Designing a nanobody against an HTH merR-type domain-containing protein

An arginine-rich surface poses two chemical problems at once. Each guanidinium group is charged and costly to strip of water, yet its flat face and aliphatic stem also offer surface for packing. The site on this target, an HTH merR-type domain-containing protein from Lactobacillaceae, presented several arginines across helix, strand and loop, with a tyrosine and a glutamate among them. All structures and binding outcomes described here were predicted by computation, and none was measured in an experiment.

Target sequence: MRIQEMAAESGLTTYALRFYERKGLVTPKRDARGDRDYSPVEQSAVHRIAMYRRAGLSVEEIKAIFTGMPTTEMITLLRTTRDKTIAQRQAMDETIAYLGEKIAHEEGRLKDGGQHIPTPSEDVDNDGLADN

Starting nanobody: QVQLQESGGGLVQAGGSLRLSCAASGTTFIIDDMGWYRQAPGKEREFVATINIGGNTNYADSVKGRFTISRDNAKNTVYLQMNSLKPEDTAVYYCAVEIILDEDTGSYEKYWGQGTQVTVSS

Residues are numbered sequentially along each chain, with no antibody numbering scheme. In the starting model, binder residues D32, D33 and E98 faced target arginines, while framework residue F47 lay against target R30 and G34 and shared a backbone hydrogen bond with target A32. Each mutant was made from the best design so far, the incumbent, and compared with it.

1. D32→Q removed the charge from a CDR1 aspartate that formed salt bridges with target R18 and R22 and rested against the latter. In predicted binding, the mutant underperformed the incumbent, and D32 stayed. The complex could not be modelled reliably, so there were no new contacts to read. Presumably a neutral amide was a poor substitute for a carboxylate beside two arginines.

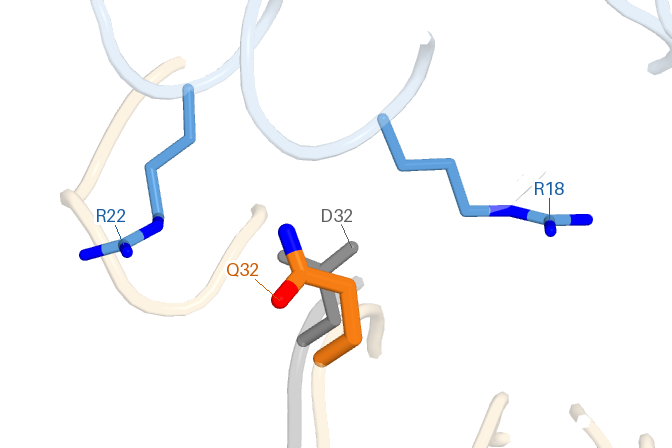
The D32→Q edit beside target R18 and R22, with the old side chain in gray, the new one in orange and target residues in blue. The close-ups each come from a single predicted structure, whose polar contacts are dashed; the description keeps to bonds found in a majority of the models.

2. Y108→L replaced a CDR3 tyrosine that lay against Y15 and R18 in a target helix. The edit amounted to a downgrade in predicted binding and was dropped. No dependable binding mode emerged, but leucine is smaller and lacks the flat aromatic face that probably suited those neighbours.

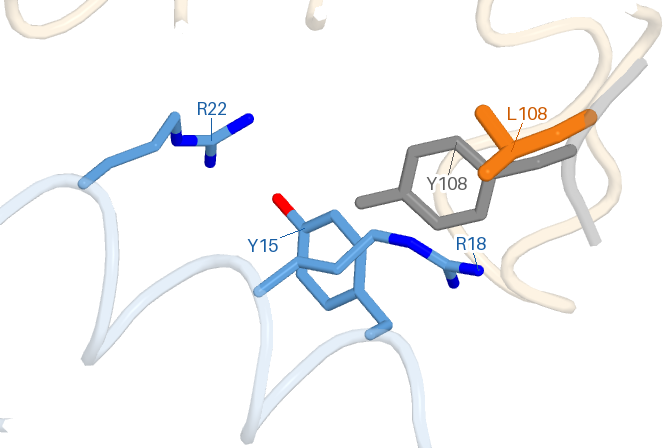
Binder edit Y108→L with target Y15, R18 and R22.

3. N52→G removed a CDR2 side chain that leaned on target R22. This seemed to diminish predicted affinity, and the starting design remained the incumbent. The mutant's placement on the target was uncertain. Glycine may have cost a contact, loosened the loop, or both.

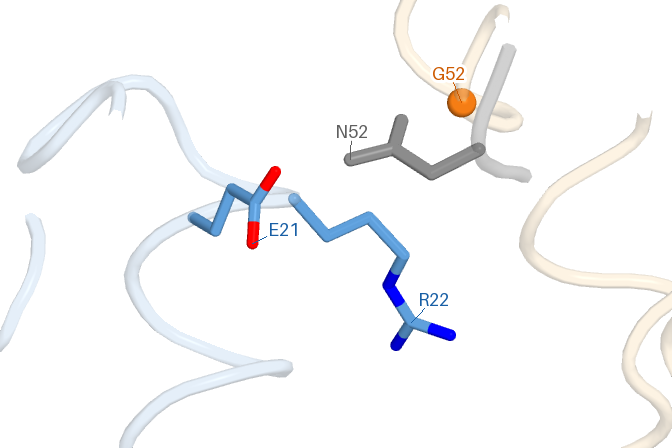
Binder edit N52→G with target E21 and R22.

4. E103→K reversed the charge of a CDR3 residue in contact with target Y15. With this edit the nanobody was predicted to bind more tightly, and the mutant became the incumbent. Lysine met Y15 just as glutamate had, so the contacts did not explain the gain. One possibility is that a long cationic side chain suited the electron-rich ring better than a carboxylate did.

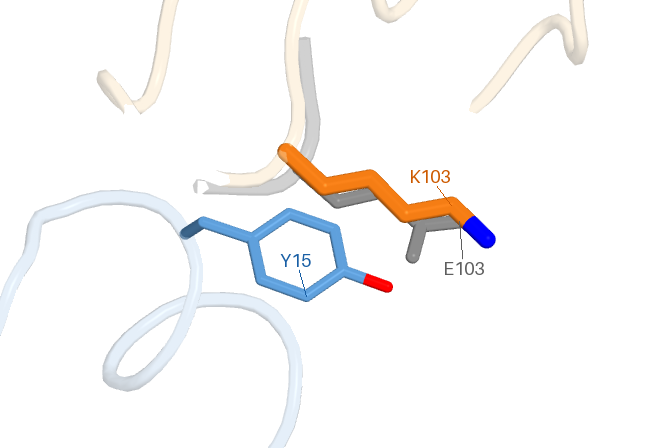
Binder edit E103→K with target Y15.

5. T50→G took away a CDR2 threonine that sat against target R30. Binding was expected to be comparable, and the edit was not carried forward. Glycine had no persistent contact with the target, while binder Y37 now reached target G34. Either the threonine contributed little, or the new contact made up for its loss.

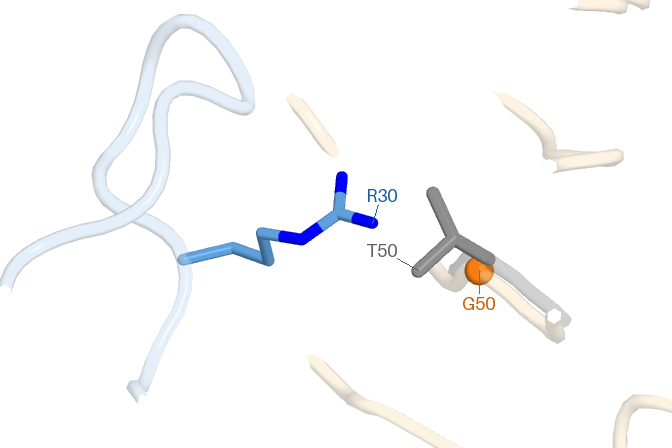
Binder edit T50→G with target R30.

6. N58→W put an indole in place of a CDR2 asparagine that also touched target R30. The mutant outperformed the incumbent in predicted binding and replaced it, giving N58→W/E103→K. Tryptophan spread across target E21, T27 and R30 and hydrogen-bonded to the backbone of target P28. Elsewhere, binder E98 gained a salt bridge to target R36, and binder F47 and I100 picked up target R33 and R18, respectively. Binder N52 eased off target R22, and binder K64 no longer sat near the like charge of target K29. The broad ring probably covered surface that asparagine could not reach, settling the wider interface as it did so.

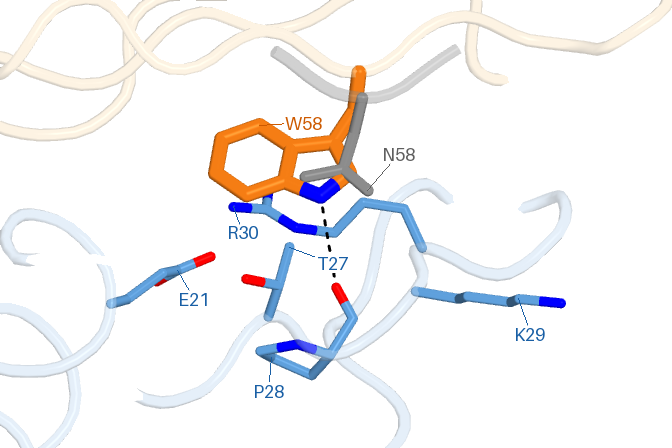
Binder edit N58→W with target E21, T27, P28, K29 and R30.

7. Y108→R exchanged the CDR3 tyrosine, which by now only grazed target I3, Q4, T14 and R18, for a cation. This was a large downgrade in predicted binding, and the incumbent stood. No trustworthy complex was obtained. Repulsion from target R18 was a plausible cause, since even a lightly engaged position feels nearby charge.

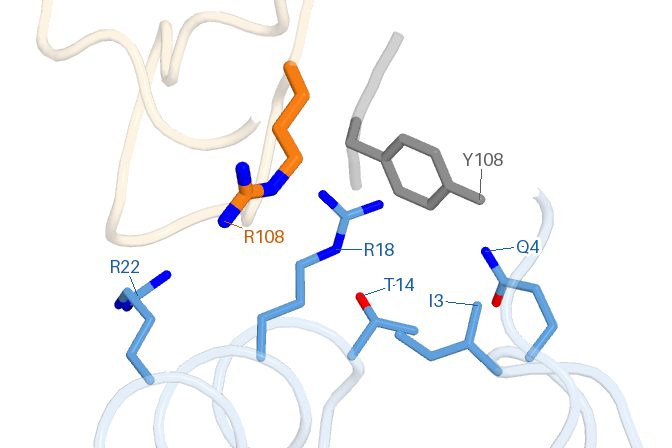
Binder edit Y108→R with target I3, Q4, T14, R18 and R22.

8. K103→I substituted a branched hydrocarbon for the lysine lying against target Y15. The edit appeared to reduce computed affinity, so K103 was kept. Isoleucine still touched Y15, and binder Y108 joined it there, but binder E98 lost its bridge to target R36 and binder I100 lost target R18. Since glutamate, lysine and isoleucine all reached Y15, lysine's advantage may have lain in its charge or length.

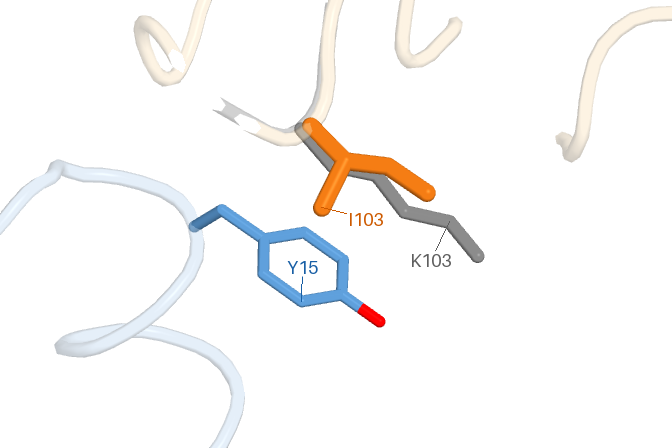
Binder edit K103→I with target Y15.

9. W58→E placed an acid where the indole covered target E21, T27 and R30 and bonded to the P28 backbone. With glutamate, the nanobody was modelled as binding less tightly, and W58 stayed. The new residue merely brushed target T27, P28 and R30. Binder N52 and Y108 regained target R22 and Y15, respectively, but the extra contacts that binder F47, E98 and I100 had acquired alongside tryptophan disappeared. Broad coverage apparently mattered more here than a charge complementary to R30.

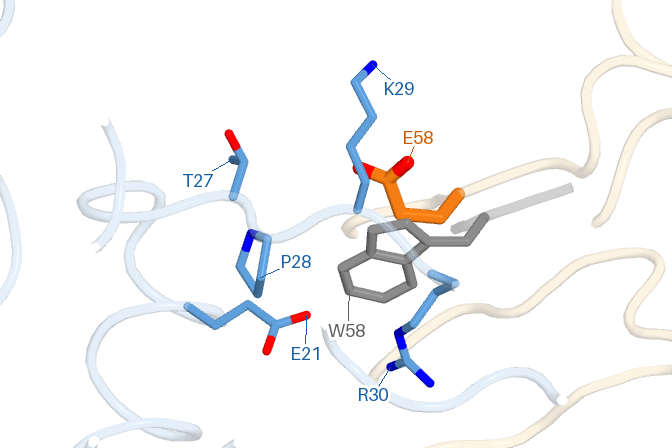
Binder edit W58→E with target E21, T27, P28, K29 and R30.

10. Y108→W enlarged the CDR3 aromatic that skimmed target I3, Q4, T14 and R18. Binding was predicted to be better, and the incumbent became N58→W/E103→K/Y108→W. Tryptophan settled against target R18, although binder F47 gave up its contact with target R33. An indole offers arginine a wide, electron-rich face, which could explain why it fared better than tyrosine while leucine and arginine fared worse.

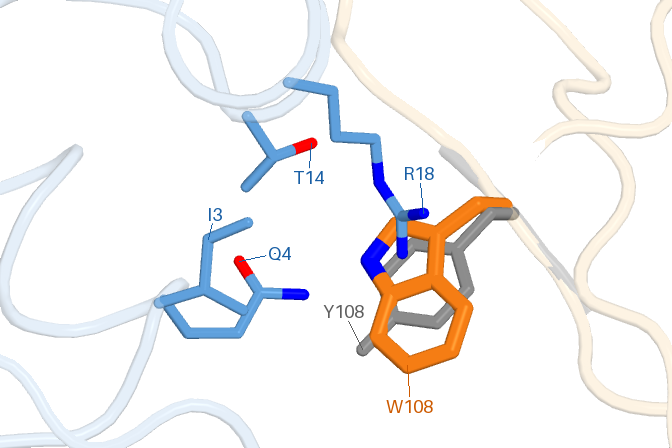
Binder edit Y108→W with target I3, Q4, T14 and R18.

11. W58→D put a short acid in place of the tryptophan spanning target E21, T27, P28 and R30. The mutant's predicted binding fell short of the incumbent's, and it was set aside. Aspartate touched target R30 and hydrogen-bonded to its backbone, without forming a salt bridge. Binder N52 returned to target R22, binder K64 again approached target K29, and binder D32 lost a bridge to target R36 that it had in the incumbent. Like asparagine and glutamate, aspartate was probably too small to cover this patch.

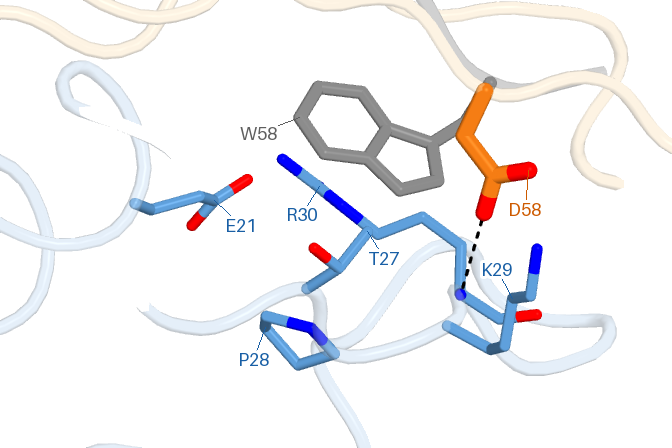
Binder edit W58→D with target E21, T27, P28, K29 and R30.

12. I100→Y introduced a phenol at a CDR3 position nestled against target Y15 and R18. It counted as a downgrade in modelled binding, and isoleucine was retained. Tyrosine contacted target T14, Y15 and R18, with hydrogen bonds to the T14 and Y15 backbones and the T14 and R18 side chains. However, binder D32 lost its bridge to target R36, and binder T50 lost target R30. The bulkier residue may have won its local contacts at the expense of the fit elsewhere.

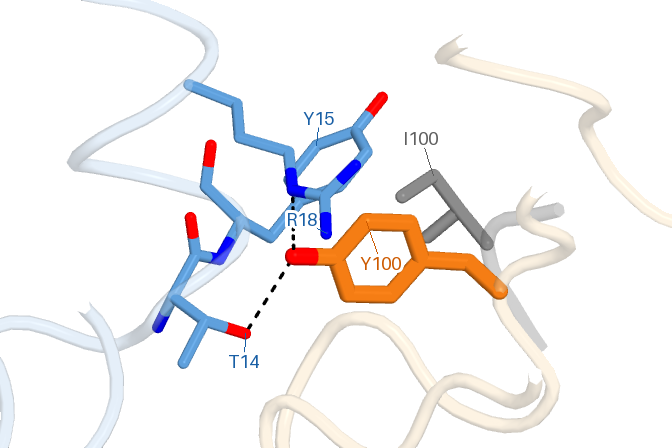
Binder edit I100→Y with target T14, Y15 and R18.

13. T50→E added a carboxylate where threonine rested on target R30. This seemed to lower predicted affinity, and the incumbent was unchanged. Glutamate did form a salt bridge with R30, and binder Y37 reached target G34, but binder D33 lost its own bridge to R30 and binder D32 lost target R36. The new acid probably competed for an arginine that already had a partner.

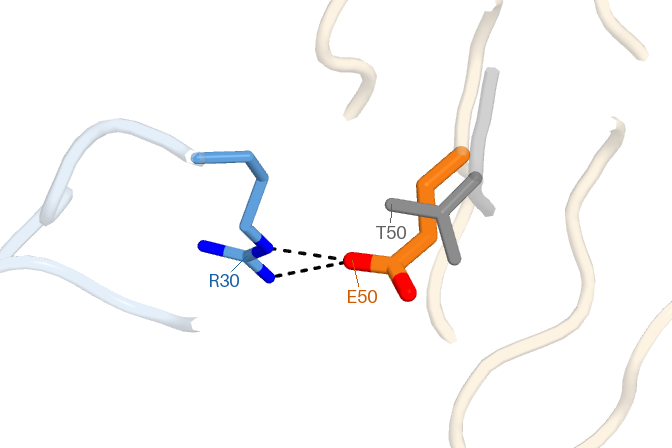
Binder edit T50→E with target R30.

14. E98→N shortened and neutralised the CDR3 glutamate that bridged target R18 and R36. With asparagine, the nanobody was predicted to bind far less tightly, and the edit was discarded. The mutant could not be placed on the target with any certainty. E98 had linked an arginine in a helix to one in a strand, and a short amide probably had neither the reach nor the charge for that job.

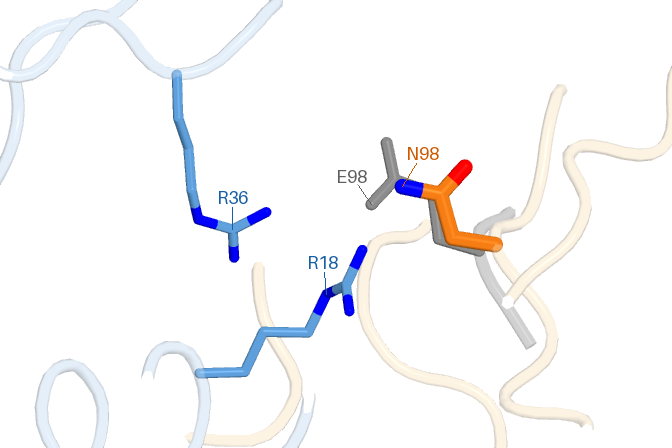
Binder edit E98→N with target R18 and R36.

15. G106→A added a methyl group to a CDR3 glycine whose backbone hydrogen-bonded to target T14. Binding was expected to be much poorer, so glycine stayed. Alanine touched T14 without the hydrogen bond. Binder D32 and E98 both lost their bridges to target R36, binder I100 lost target R18, and binder D33 came near the like charge of target E21. The loop may have needed glycine's small size or backbone freedom, with the methyl shifting the whole interface.

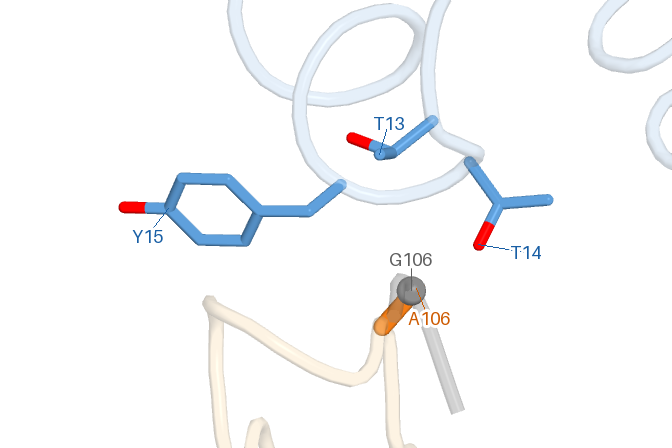
Binder edit G106→A with target T13, T14 and Y15.

16. N52→K placed a long cation at a CDR2 position that had only glancing contact with target E21 and R22. The edit appeared to cut predicted affinity sharply and was not kept. With no reliable model of the complex, the cause remained uncertain, though the surrounding target arginines could have repelled lysine. Together with the glycine result, this suggested that a compact, neutral side chain suited the position.

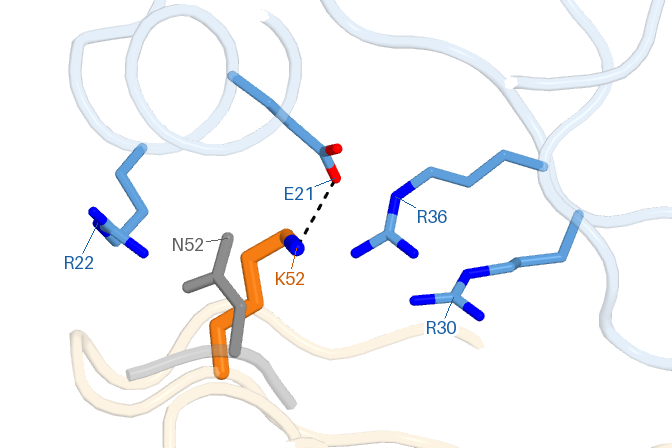
Binder edit N52→K with target E21, R22, R30 and R36.

17. G54→F attached a phenyl-bearing side chain to a CDR2 glycine that scarcely reached target R22. With phenylalanine, the nanobody was computed to bind much more weakly, and the incumbent held. There was no well-defined complex to inspect. The ring may have lacked room, or the loop may have depended on a conformation that glycine adopts easily.

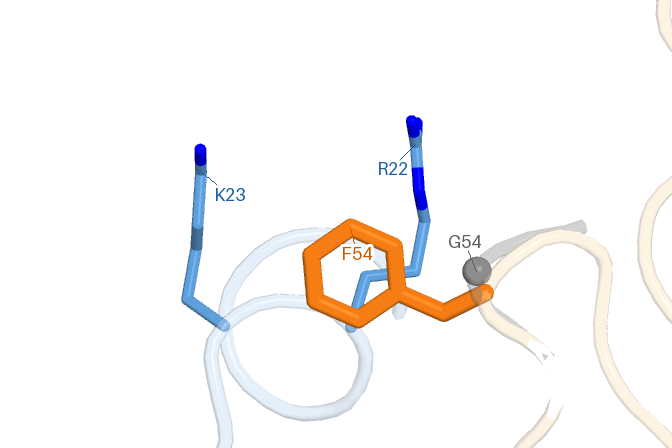
Binder edit G54→F with target R22 and K23.

The best design overall was mutant 10, carrying N58→W/E103→K/Y108→W. Its predicted binding was far better than that of the starting nanobody, and its interface was modelled with moderate confidence.

Final nanobody: QVQLQESGGGLVQAGGSLRLSCAASGTTFIIDDMGWYRQAPGKEREFVATINIGGNTWYADSVKGRFTISRDNAKNTVYLQMNSLKPEDTAVYYCAVEIILDKDTGSWEKYWGQGTQVTVSS

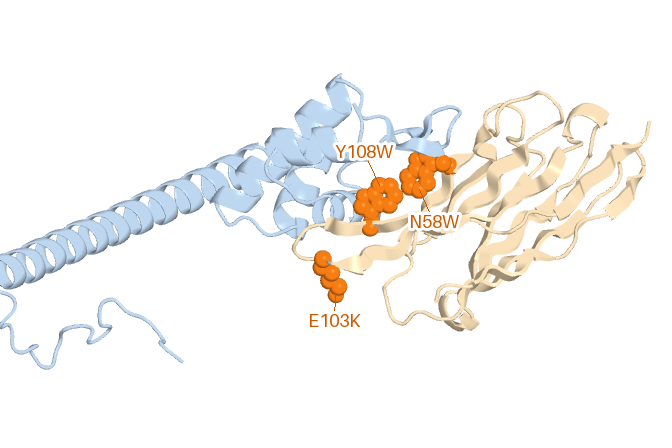
The whole final complex, with the target in pale blue, the binder in pale orange and the side chains changed by N58→W/E103→K/Y108→W as orange spheres.

Against this target, the predictions favoured a set of well-placed acids supported by broad aromatic side chains. In the final model, binder D32 and E98 each bridged target R18 and R36, and binder D33 bridged target R30 and R36. Tryptophan was the preferred residue of those tried at binder position 58, across target E21, T27 and R30, and at position 108, against target R18. Around target Y15, the preference was for isoleucine at binder position 100 and lysine at 103. Binder D33, F47 and I53 also formed part of the interface, but they were never edited, so their requirements remained untested.

The predictions disfavoured replacing binder D32 or E98 with an amide, giving up the rings at 58 or 108, and disturbing N52 or the glycines at 54 and 106. Charge had to be judged locally: extra acids at binder positions 50 and 58 lowered predicted binding despite the basic surface, and a cation was favoured at 103 but strongly disfavoured at 52 and 108. Nor did a new salt bridge or hydrogen bond help predicted binding when it came at the cost of the existing bridges to the target's arginines.